Side-chain changes in an antibody Fv modelled against the chaperone FimC

The target was chaperone protein FimC from the Klebsiella/Raoultella group, possibly a single domain of it: MHGDPESAWQQLKFKQAAHRLTVHNPTPYFVSFFTVAVGGKEITEPGMVGPFADKTWPAEGSGTVKWRAINDFGGITDYAQQ

The starting Fv had these heavy-chain and light-chain sequences: VH: EVQLQESGPSLVKPSQTLSLTCSVTGDSVGSYAWSWIRKFPGNKLEYMGYIFFYGSTVYHPSLKSRISITRDTSKNQYYLQLNSVTTEDTATYYCARGFLAYWGQGTSVTVSS VL: DIVLTQSPATLSVTPGDSVSLSCRASQSIYMALHWYQQKSHESPRLLIKYANHRMSGIPSRFSGSGSGTDFTLSINSVETEDFGMYFCQQSVNNVFTFGGGTKLEIK

Structure prediction before any mutation:
């Protein structure tokens, strides 16, 4: 088990490359994004990442990744960062 | 407390467009994800689609050519439009906040000549 | 499309019986399986999310198990208010689907 589904959004792992941001979801739970930003530059329409899946976005920023998720009830989480 | 109320016609003729409204109180339509689900006669459920706070939509593939989900944040409402209906679109239609829970009461729609 | 097959279609029991309802997925959905109850003239109610996480306010006689393709909703000692329809739903990707439902009815 990868913990409580309510905390899955906090367990995401991001990797940065030139012009790309990739997220890996190491949990068995679906995570929908409210916002994702790299170095203060927001990703347009970040969508969602499924269980044990990766998602890659075009991204020009670098530095801190900050994100908020949409929970199962449509609510918005606090920020997490990496 | 969030409340969702579906409204619209109870009878629509084949080939017409079905238009439904979900009126939301207690929360802002512009801050969440919002869904439409329907239940057919015979107790079959279909997740029709949803709209994100940033305006993007996801639709069931079988409906993609006929469905539109939109919103009006100034009225705190979001909408379902289903084009070219047939009798097979007869169902109870539910709006919902989020993906899993907080469903409205549902509104019954019959498609008939 | 991910197809969810629920069995049995109808389950007739006496209050006090314990029952198991099955949901099978056409491909692995990991833990992304949710259970709903719908009583006559009511909206569906989420009982269990992510296979085994019981929602607040749901009686402890309801429990869920399984992963991958095979999932079970268990009701220990069915009560009269439990009769109705039960649906499973998957959210492994962005296109969600429901199973065909199981009707739980009094014998």
């Amino acid at each position: 088990m990868h913990g409580d589904p309510e905390s899955a959004w906090q367990q995401l792992k991001f990797k940065q490359a030139a012009h790309r941001l990739t997220v890996h979801n190491p949990t068995p739970y679906f995570v929908s994004f409210f916002t994702v930003a790299v170095g203060g530059k927001e990703i347009t329409e970040p969508g969602m990442v499924g269980p044990f899946a990766d998602k890659t976005w075009p991204a020009e920023g670098s530095g801190t990744v900050k994100w908020r998720a949409i929970n199962d009830f449509g609510g918005i989480t606090d920020y997490a960062q990496q | 407390e969030v409340q969702l109320q579906e409204s619209g016609p109870s009878l629509v003729k084949p080939s017409q467009t079905l238009s439904l409204t979900c009126s939301v109180t207690g929360d802002s339509v512009g801050s969440y994800a919002w869904s439409w689900i329907r239940k057919f006669p015979g107790n079959k459920l279909e997740y029709m689609g949803y709209i994100f706070f940033y305006g993007s939509t996801v639709y069931h593939p079988s409906l993609k050519s006929r469905i539109s989900i939109t919103r009006d944040t100034s009225k705190n409402q979001y909408y379902l439009q289903l084009n070219s209906v047939t009798t097979e679109d007869t169902a109870t239609y539910y709006c919902a906040r989020g993906f899993l829970a907080y469903w409205g009461q549902g509104t019954s729609v019959t498609v008939s000549s | 499309d991910i197809v969810l097959t629920q069995s049995p279609a109808t389950l007739s029991v006496t209050p006090g019986d314990s029952v198991s309802l099955s949901c099978r997925a056409s491909q692995s959905i990991y833990m992304a399986l949710h259970w709903y109850q719908q009583k006559s003239h009511e909206s569906p109610r989420l009982l269990i999310k992510y296979a085994n996480h019981r929602m607040s306010g749901i009686p402890s006689r309801f429990s869920g198990s399984g992963s991958g393709t095979d999932f079970t909703l268990s009701i220990n000692s069915v009560e009269t208010e439990d009769f109705g329809m039960y649906f499973c739903q998957q959210s492994v990707n962005n296109v969600f689907t429901f199973g065909g439902g199981t009707k739980l009815e009094i014998k």

Residues were numbered sequentially along each chain. At the starting site, the heavy chain covered the target's Phe34, Glu45 to Met48, Ile70 and the loop from Asp72 to Gly75. The light chain met the target's Pro5, Glu6, Pro28, Tyr29, Met48, Pro51 and Phe52, and also reached Asp72 and Phe73. All structures and binding effects, however plausible, were computed rather than measured. Each variant was compared with its parent, the best design up to that point.

1. The variant with proline in place of heavy-chain Gly98 and aspartate in place of light-chain Tyr50 was predicted to bind far less tightly than the parent. It had no reliable pose. Gly98, in CDR-H3, had grazed the target's Asp72 to Gly74, while Tyr50, in CDR-L2, had rested on Pro5 and Tyr29 and hydrogen-bonded to Asp72. Proline restricts the backbone and aspartate could repel Asp72, so either might have been responsible.

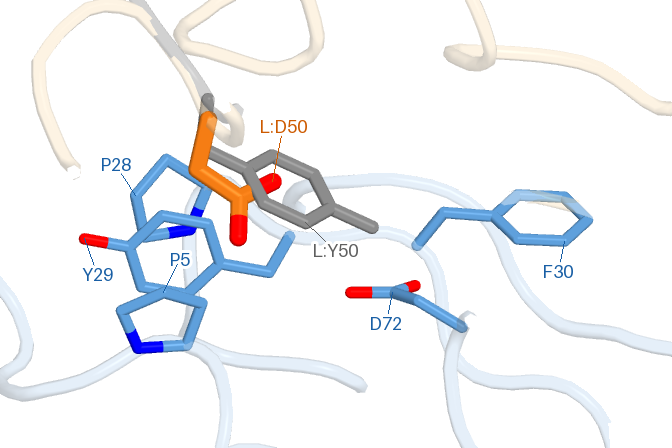
Aspartate (orange) in place of light-chain Tyr50 (gray), laid onto the parent's pose, with the target's Pro5, Pro28, Tyr29, Phe30 and Asp72 (blue). The close-ups each come from a single predicted structure, whose polar contacts are dashed; only those that persist from model to model count as bonds in the text.

2. The computed effect of phenylalanine in place of light-chain Val92 and tryptophan in place of light-chain Asn93 was positive. In CDR-L3, Val92 had touched the target's Pro51, and the ring reached Pro28 as well. Position 93 only brushed the target's Phe30 before and after. Aromatic rings pack well against proline, which suggested an explanation, although the changes were not separated. This variant became the parent.

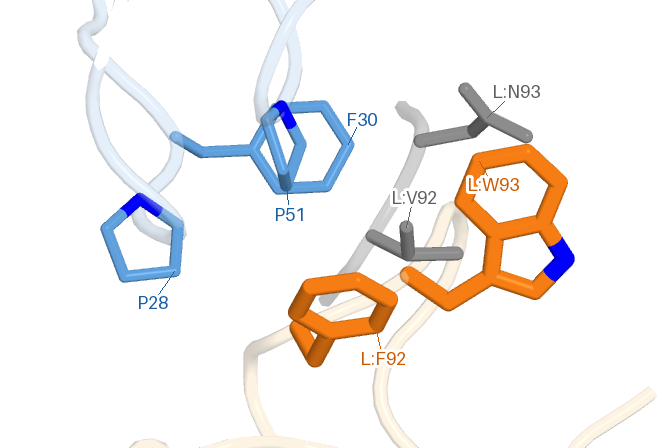
Phenylalanine and tryptophan in place of light-chain Val92 and Asn93, with the target's Pro28, Phe30 and Pro51.

3. With aspartate in place of heavy-chain Tyr54 and leucine in place of light-chain Phe92, the modelled bond with the target was far weaker. No dependable pose emerged. Tyr54, in CDR-H2, had lain against the target's Glu45 and Pro46 and hydrogen-bonded to the Gly47 backbone. Repulsion from Glu45, loss of the ring against Pro28 and Pro51, or both could have contributed.

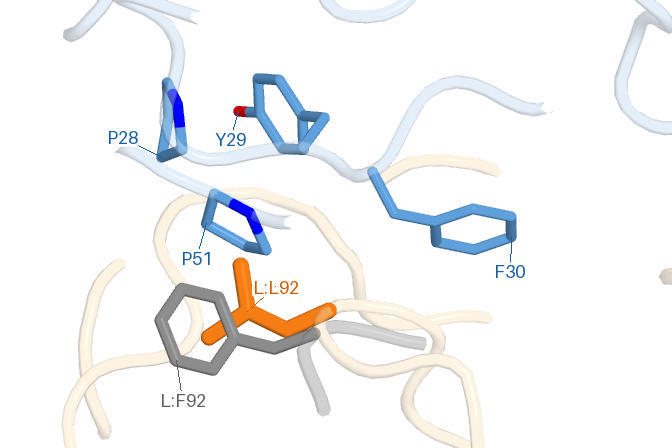
Leucine in place of light-chain Phe92, with the target's Pro28, Tyr29, Phe30 and Pro51.

4. With asparagine in place of light-chain Phe92 alone, the binder was predicted to grip the target worse. Its placement became uncertain. A small polar amide was probably a poor substitute for a ring against the target's nonpolar Pro28 and Pro51.

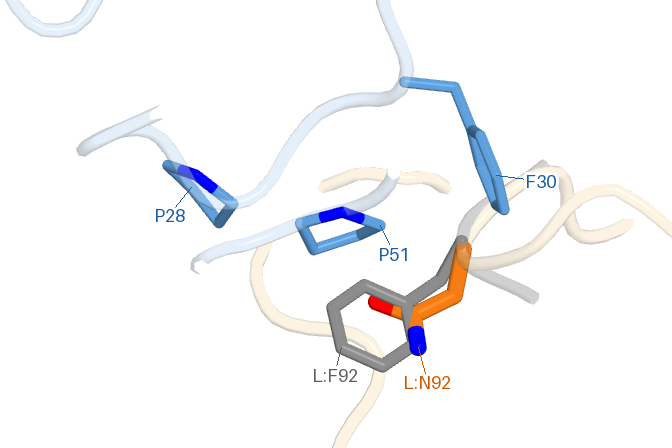
Asparagine in place of light-chain Phe92, laid onto the parent's pose, with the target's Pro28, Phe30 and Pro51.

5. In our computational screen, arginine in place of heavy-chain Tyr50 was predicted to weaken binding greatly. The tyrosine, in CDR-H2, had contacted the target's Met48, and the variant could not be positioned reliably. A flexible, charged side chain may have been ill suited to that hydrophobic neighbour.

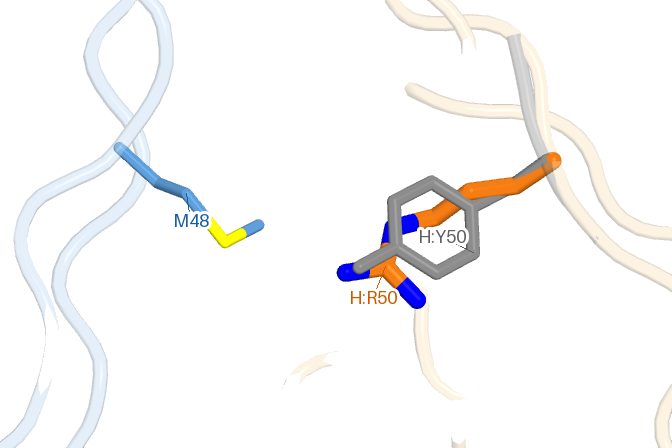
Arginine in place of heavy-chain Tyr50, laid onto the parent's pose, with the target's Met48.

6. For serine in place of light-chain Arg54, the model expected binding to hold about steady. Neither residue at this CDR-L2 position made lasting contact with the target, which probably explained the tolerance. The parent was kept.

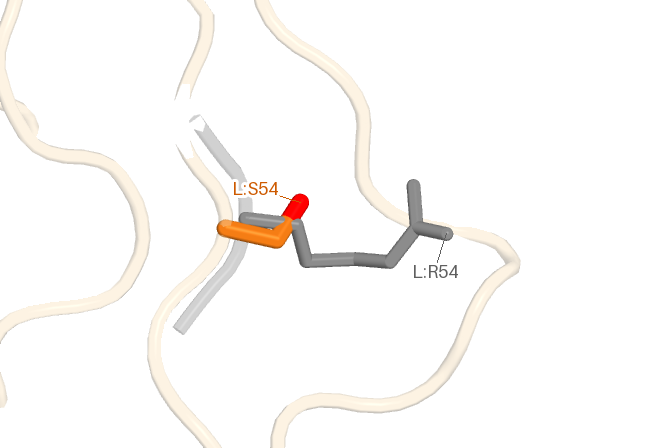
Serine in place of light-chain Arg54, with no target residue near enough to draw.

7. The variant with serine in place of heavy-chain Gly30 was expected to bind about as well as the parent. This CDR-H1 position had no consistent target contact with either residue, and the change was not kept.

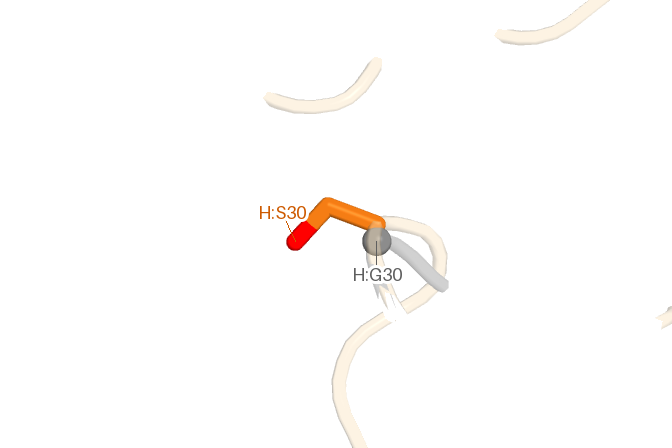
Serine in place of heavy-chain Gly30, with no target residue in range.

8. The predicted effect of glycine in place of heavy-chain Ser31 and isoleucine in place of light-chain Tyr30 was strongly negative. No trustworthy pose was found. Ser31 had only skimmed the target's Phe34, Gly74 and Ile76, whereas Tyr30, in CDR-L1, had leaned on Pro28 and Phe52. Lost aromatic packing was a plausible cause, but so was added flexibility in CDR-H1.

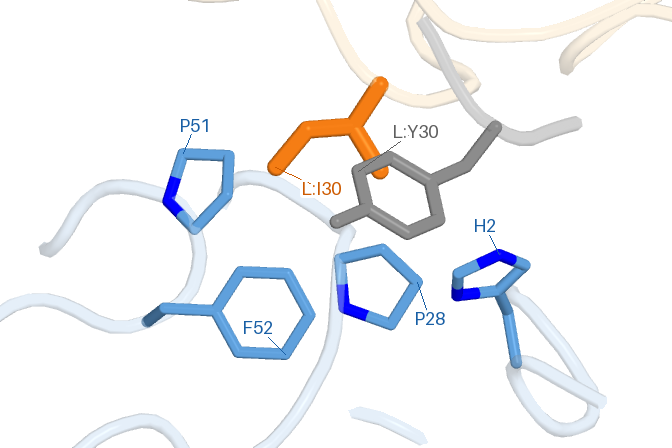
Isoleucine in place of light-chain Tyr30, with the target's His2, Pro28, Pro51 and Phe52.

9. With valine in place of heavy-chain Leu100, the computed bond was about as strong as in the parent. Valine preserved the packing and backbone-to-backbone hydrogen bond between this CDR-H3 position and the target's Asp72, and also touched Phe73. New light-chain contacts with the target's Glu6, Tyr29 and Phe73 brought no evident benefit. Leucine was retained.

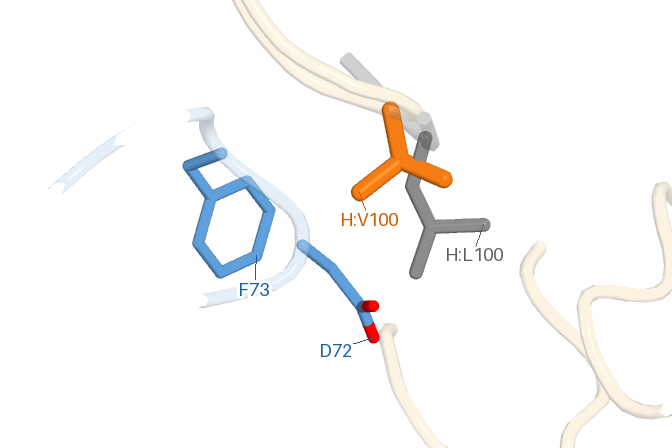
Valine in place of heavy-chain Leu100, with the target's Asp72 and Phe73.

10. With valine in place of heavy-chain Phe99, the modelled grip was much worse. Phe99 had packed against the target's Asp72 and shared a backbone hydrogen bond with it, but the variant had no well-defined pose. Although valine could form the same bond, the larger ring may have been needed to seat CDR-H3.

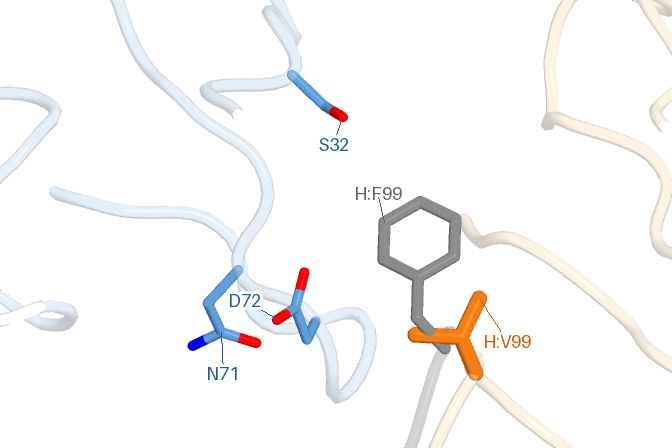
Valine in place of heavy-chain Phe99, with the target's Ser32, Asn71 and Asp72.

11. Leucine in place of heavy-chain Arg97, together with leucine in place of light-chain Met31, was predicted to strengthen binding. In CDR-H3, a hydrogen bond to the backbone of the target's Phe73 gave way to nonpolar contact with that residue. In CDR-L1, position 31 extended its reach from the target's Tyr29 to His2 and Pro28. The pose shifted: heavy-chain Tyr32 moved from Gly74 and Gly75 to Phe73, heavy-chain Ala33 formed a backbone bond with Phe73, and heavy-chain Tyr50 left Met48. Neither change could be credited alone, and both were carried forward.

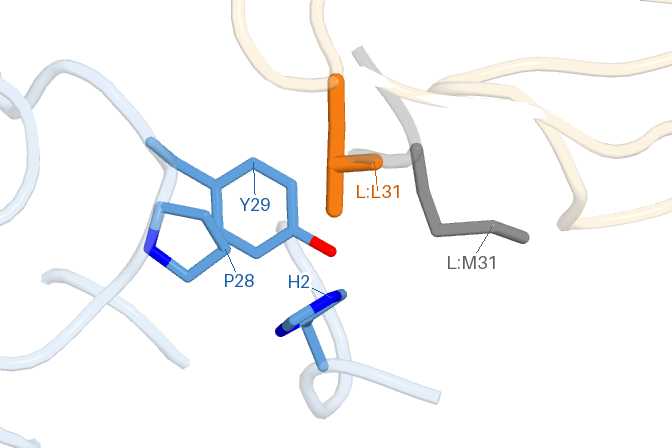
Leucine in place of light-chain Met31, with the target's His2, Pro28 and Tyr29.

12. For phenylalanine in place of light-chain Tyr50, the model expected binding to fall sharply. The pose became unreliable. Tyrosine had contacted the target's Pro5, Tyr29 and Asp72, and only its hydroxyl was removed, so the hydrogen bond to Asp72 appeared important.

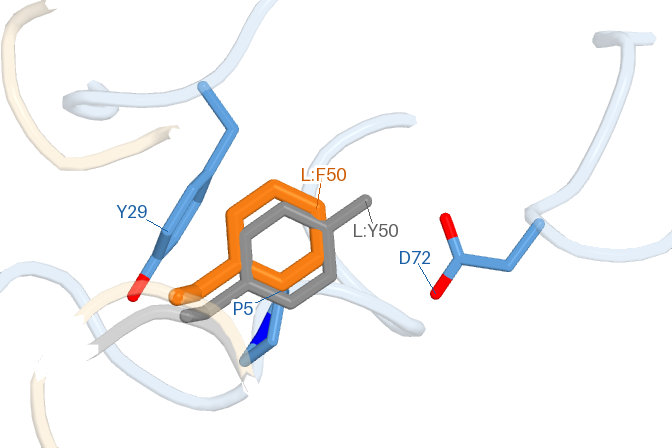
Phenylalanine in place of light-chain Tyr50, with the target's Pro5, Tyr29 and Asp72.

13. The variant with valine in place of heavy-chain Tyr102 and methionine in place of light-chain Leu31 was predicted to bind less tightly. Valine, in CDR-H3, lost the tyrosine's contact with the target's Phe73. Methionine kept Pro28 and Tyr29 but not His2, and light-chain Tyr30 parted from Phe52. Any of these losses could have mattered.

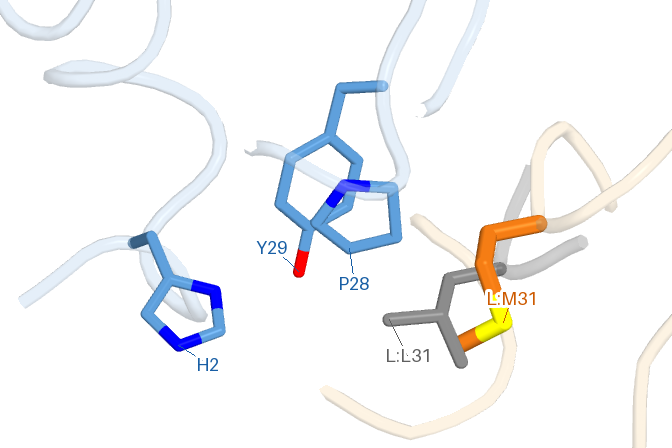
Methionine in place of light-chain Leu31, with the target's His2, Pro28 and Tyr29.

14. The modelled effect of proline in place of heavy-chain Tyr54 was strongly negative. In this parent the tyrosine lay against the target's Phe34, whereas proline made no stable contact. Heavy-chain Phe99 also lost its packing against Asp72. New contacts, including a salt bridge from light-chain Lys49 to Asp72, did not compensate. Proline probably removed useful ring surface and may have distorted CDR-H2.

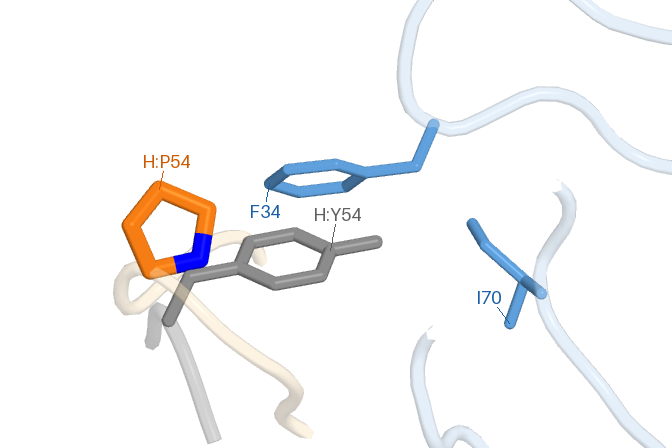
Proline in place of heavy-chain Tyr54, with the target's Phe34 and Ile70.

15. With isoleucine in place of light-chain Tyr30 and glutamate in place of light-chain Tyr50, the predicted bond was far weaker. The complex had no credible pose. Tyr30 had covered the target's Pro51 and Phe52, and glutamate replaced the hydrogen-bond donor to Asp72 with a like charge. The result agreed with earlier changes at both positions without separating them.

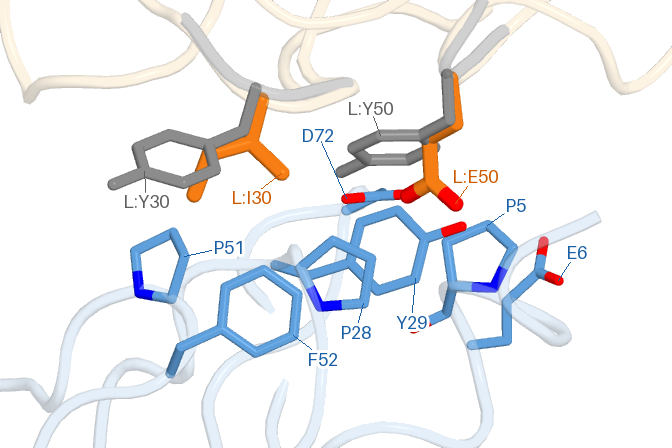
Isoleucine and glutamate in place of light-chain Tyr30 and Tyr50, laid onto the parent's pose, with the target's Pro5, Glu6, Pro28, Tyr29, Pro51, Phe52 and Asp72.

16. With isoleucine in place of heavy-chain Leu97, the binder was expected to grip the target better. Isoleucine made only slight contact with the target's Phe73, less than leucine had, so direct packing did not explain the gain. The pose shifted again. Heavy-chain Tyr32 left Phe73 for Phe34 and Ile70 and formed a backbone bond with Gly74, while heavy-chain Ala33 lost its bond to Phe73. The different branching may have favored this arrangement. This variant became the parent.

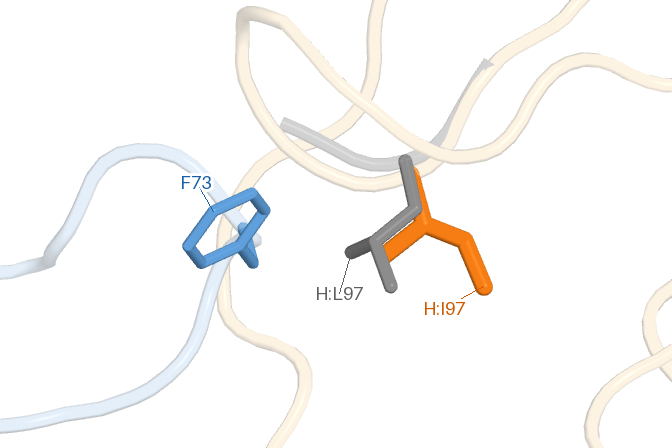
Isoleucine in place of heavy-chain Leu97, with the parent laid onto the new pose and the target's Phe73 shown.

17. In our computational screen, aspartate in place of light-chain Leu31 was predicted to strengthen binding. In this parent, leucine touched only the target's Tyr29. Aspartate kept that contact, reached His2, and hydrogen-bonded to Tyr29 and the Gly3 backbone. Light-chain Phe96 gained contact with the target's Phe30, while heavy-chain Phe99 left Ile70 and light-chain Ala32 left Tyr29. The carboxylate probably used polar partners that leucine and methionine could not engage as well. The change was carried forward.

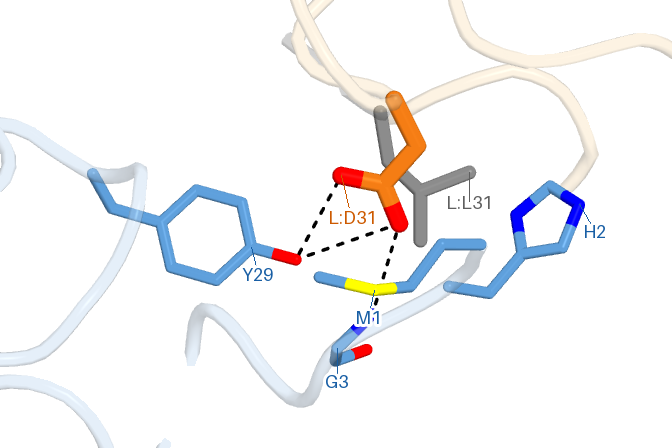
Aspartate in place of light-chain Leu31, with the target's Met1, His2, Gly3 and Tyr29.

18. For glutamate in place of heavy-chain Tyr32 and serine in place of heavy-chain Leu100, the model expected binding to fall steeply. Tyr32, in CDR-H1, had lain among the target's Phe34, Ile70, Gly75 and Ile76 and bonded to the Gly74 backbone, while Leu100 had held Asp72. Neither replacement kept a steady contact, the pose moved, and heavy-chain Phe99 lost its bond to Asp72. A charge probably suited the hydrophobic patch poorly, though serine may also have contributed.

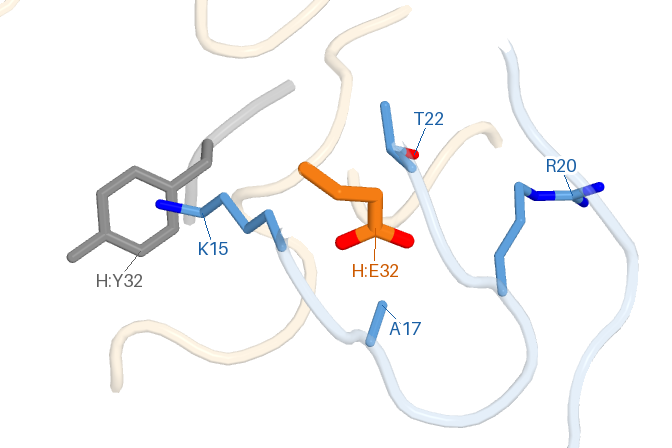
Glutamate in place of heavy-chain Tyr32, with the parent laid onto the new pose and the target's Lys15, Ala17, Arg20 and Thr22 shown.

The best design was variant 17, which carried heavy-chain Ile97 and light-chain Asp31, Phe92 and Trp93. It had a confidently modelled interface and was predicted to bind far better than the starting Fv.

Its sequences were: VH: EVQLQESGPSLVKPSQTLSLTCSVTGDSVGSYAWSWIRKFPGNKLEYMGYIFFYGSTVYHPSLKSRISITRDTSKNQYYLQLNSVTTEDTATYYCAIGFLAYWGQGTSVTVSS VL: DIVLTQSPATLSVTPGDSVSLSCRASQSIYDALHWYQQKSHESPRLLIKYANHRMSGIPSRFSGSGSGTDFTLSINSVETEDFGMYFCQQSFWNVFTFGGGTKLEIK

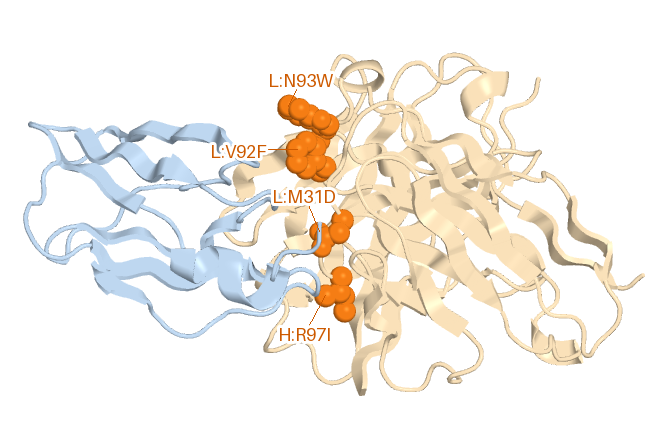
The final complex, with the target pale blue, the binder pale orange and the side chains differing from the start as orange spheres.

Overall, the predictions favored a largely aromatic interface with well-placed hydrogen bonds. The target's Asp72 was central, engaging the hydroxyl of light-chain Tyr50 and the backbones of heavy-chain Phe99 and Leu100. Position 99 preferred its ring, while position 100 accepted leucine or valine. Heavy-chain Tyr32, Phe52 and Phe53 covered the hydrophobic patch around the target's Phe34 and Ile70, with heavy-chain Tyr54 beside Glu45 to Gly47 and heavy-chain Tyr50 against Met48. Near the target's Phe73, the predictions favored isoleucine at heavy-chain 97, with heavy-chain Tyr102 retained. They also favored rings at light-chain 30 and 92 against the target's Pro28, Pro51 and Phe52, and aspartate at light-chain 31 beside Gly3 and Tyr29.

The predictions argued against trading these rings for small or charged side chains, removing the hydroxyl of light-chain Tyr50, or putting proline at heavy-chain 54. Acidic residues facing the target's Asp72 or Glu45 also appeared unfavorable, although they were tested only alongside other changes.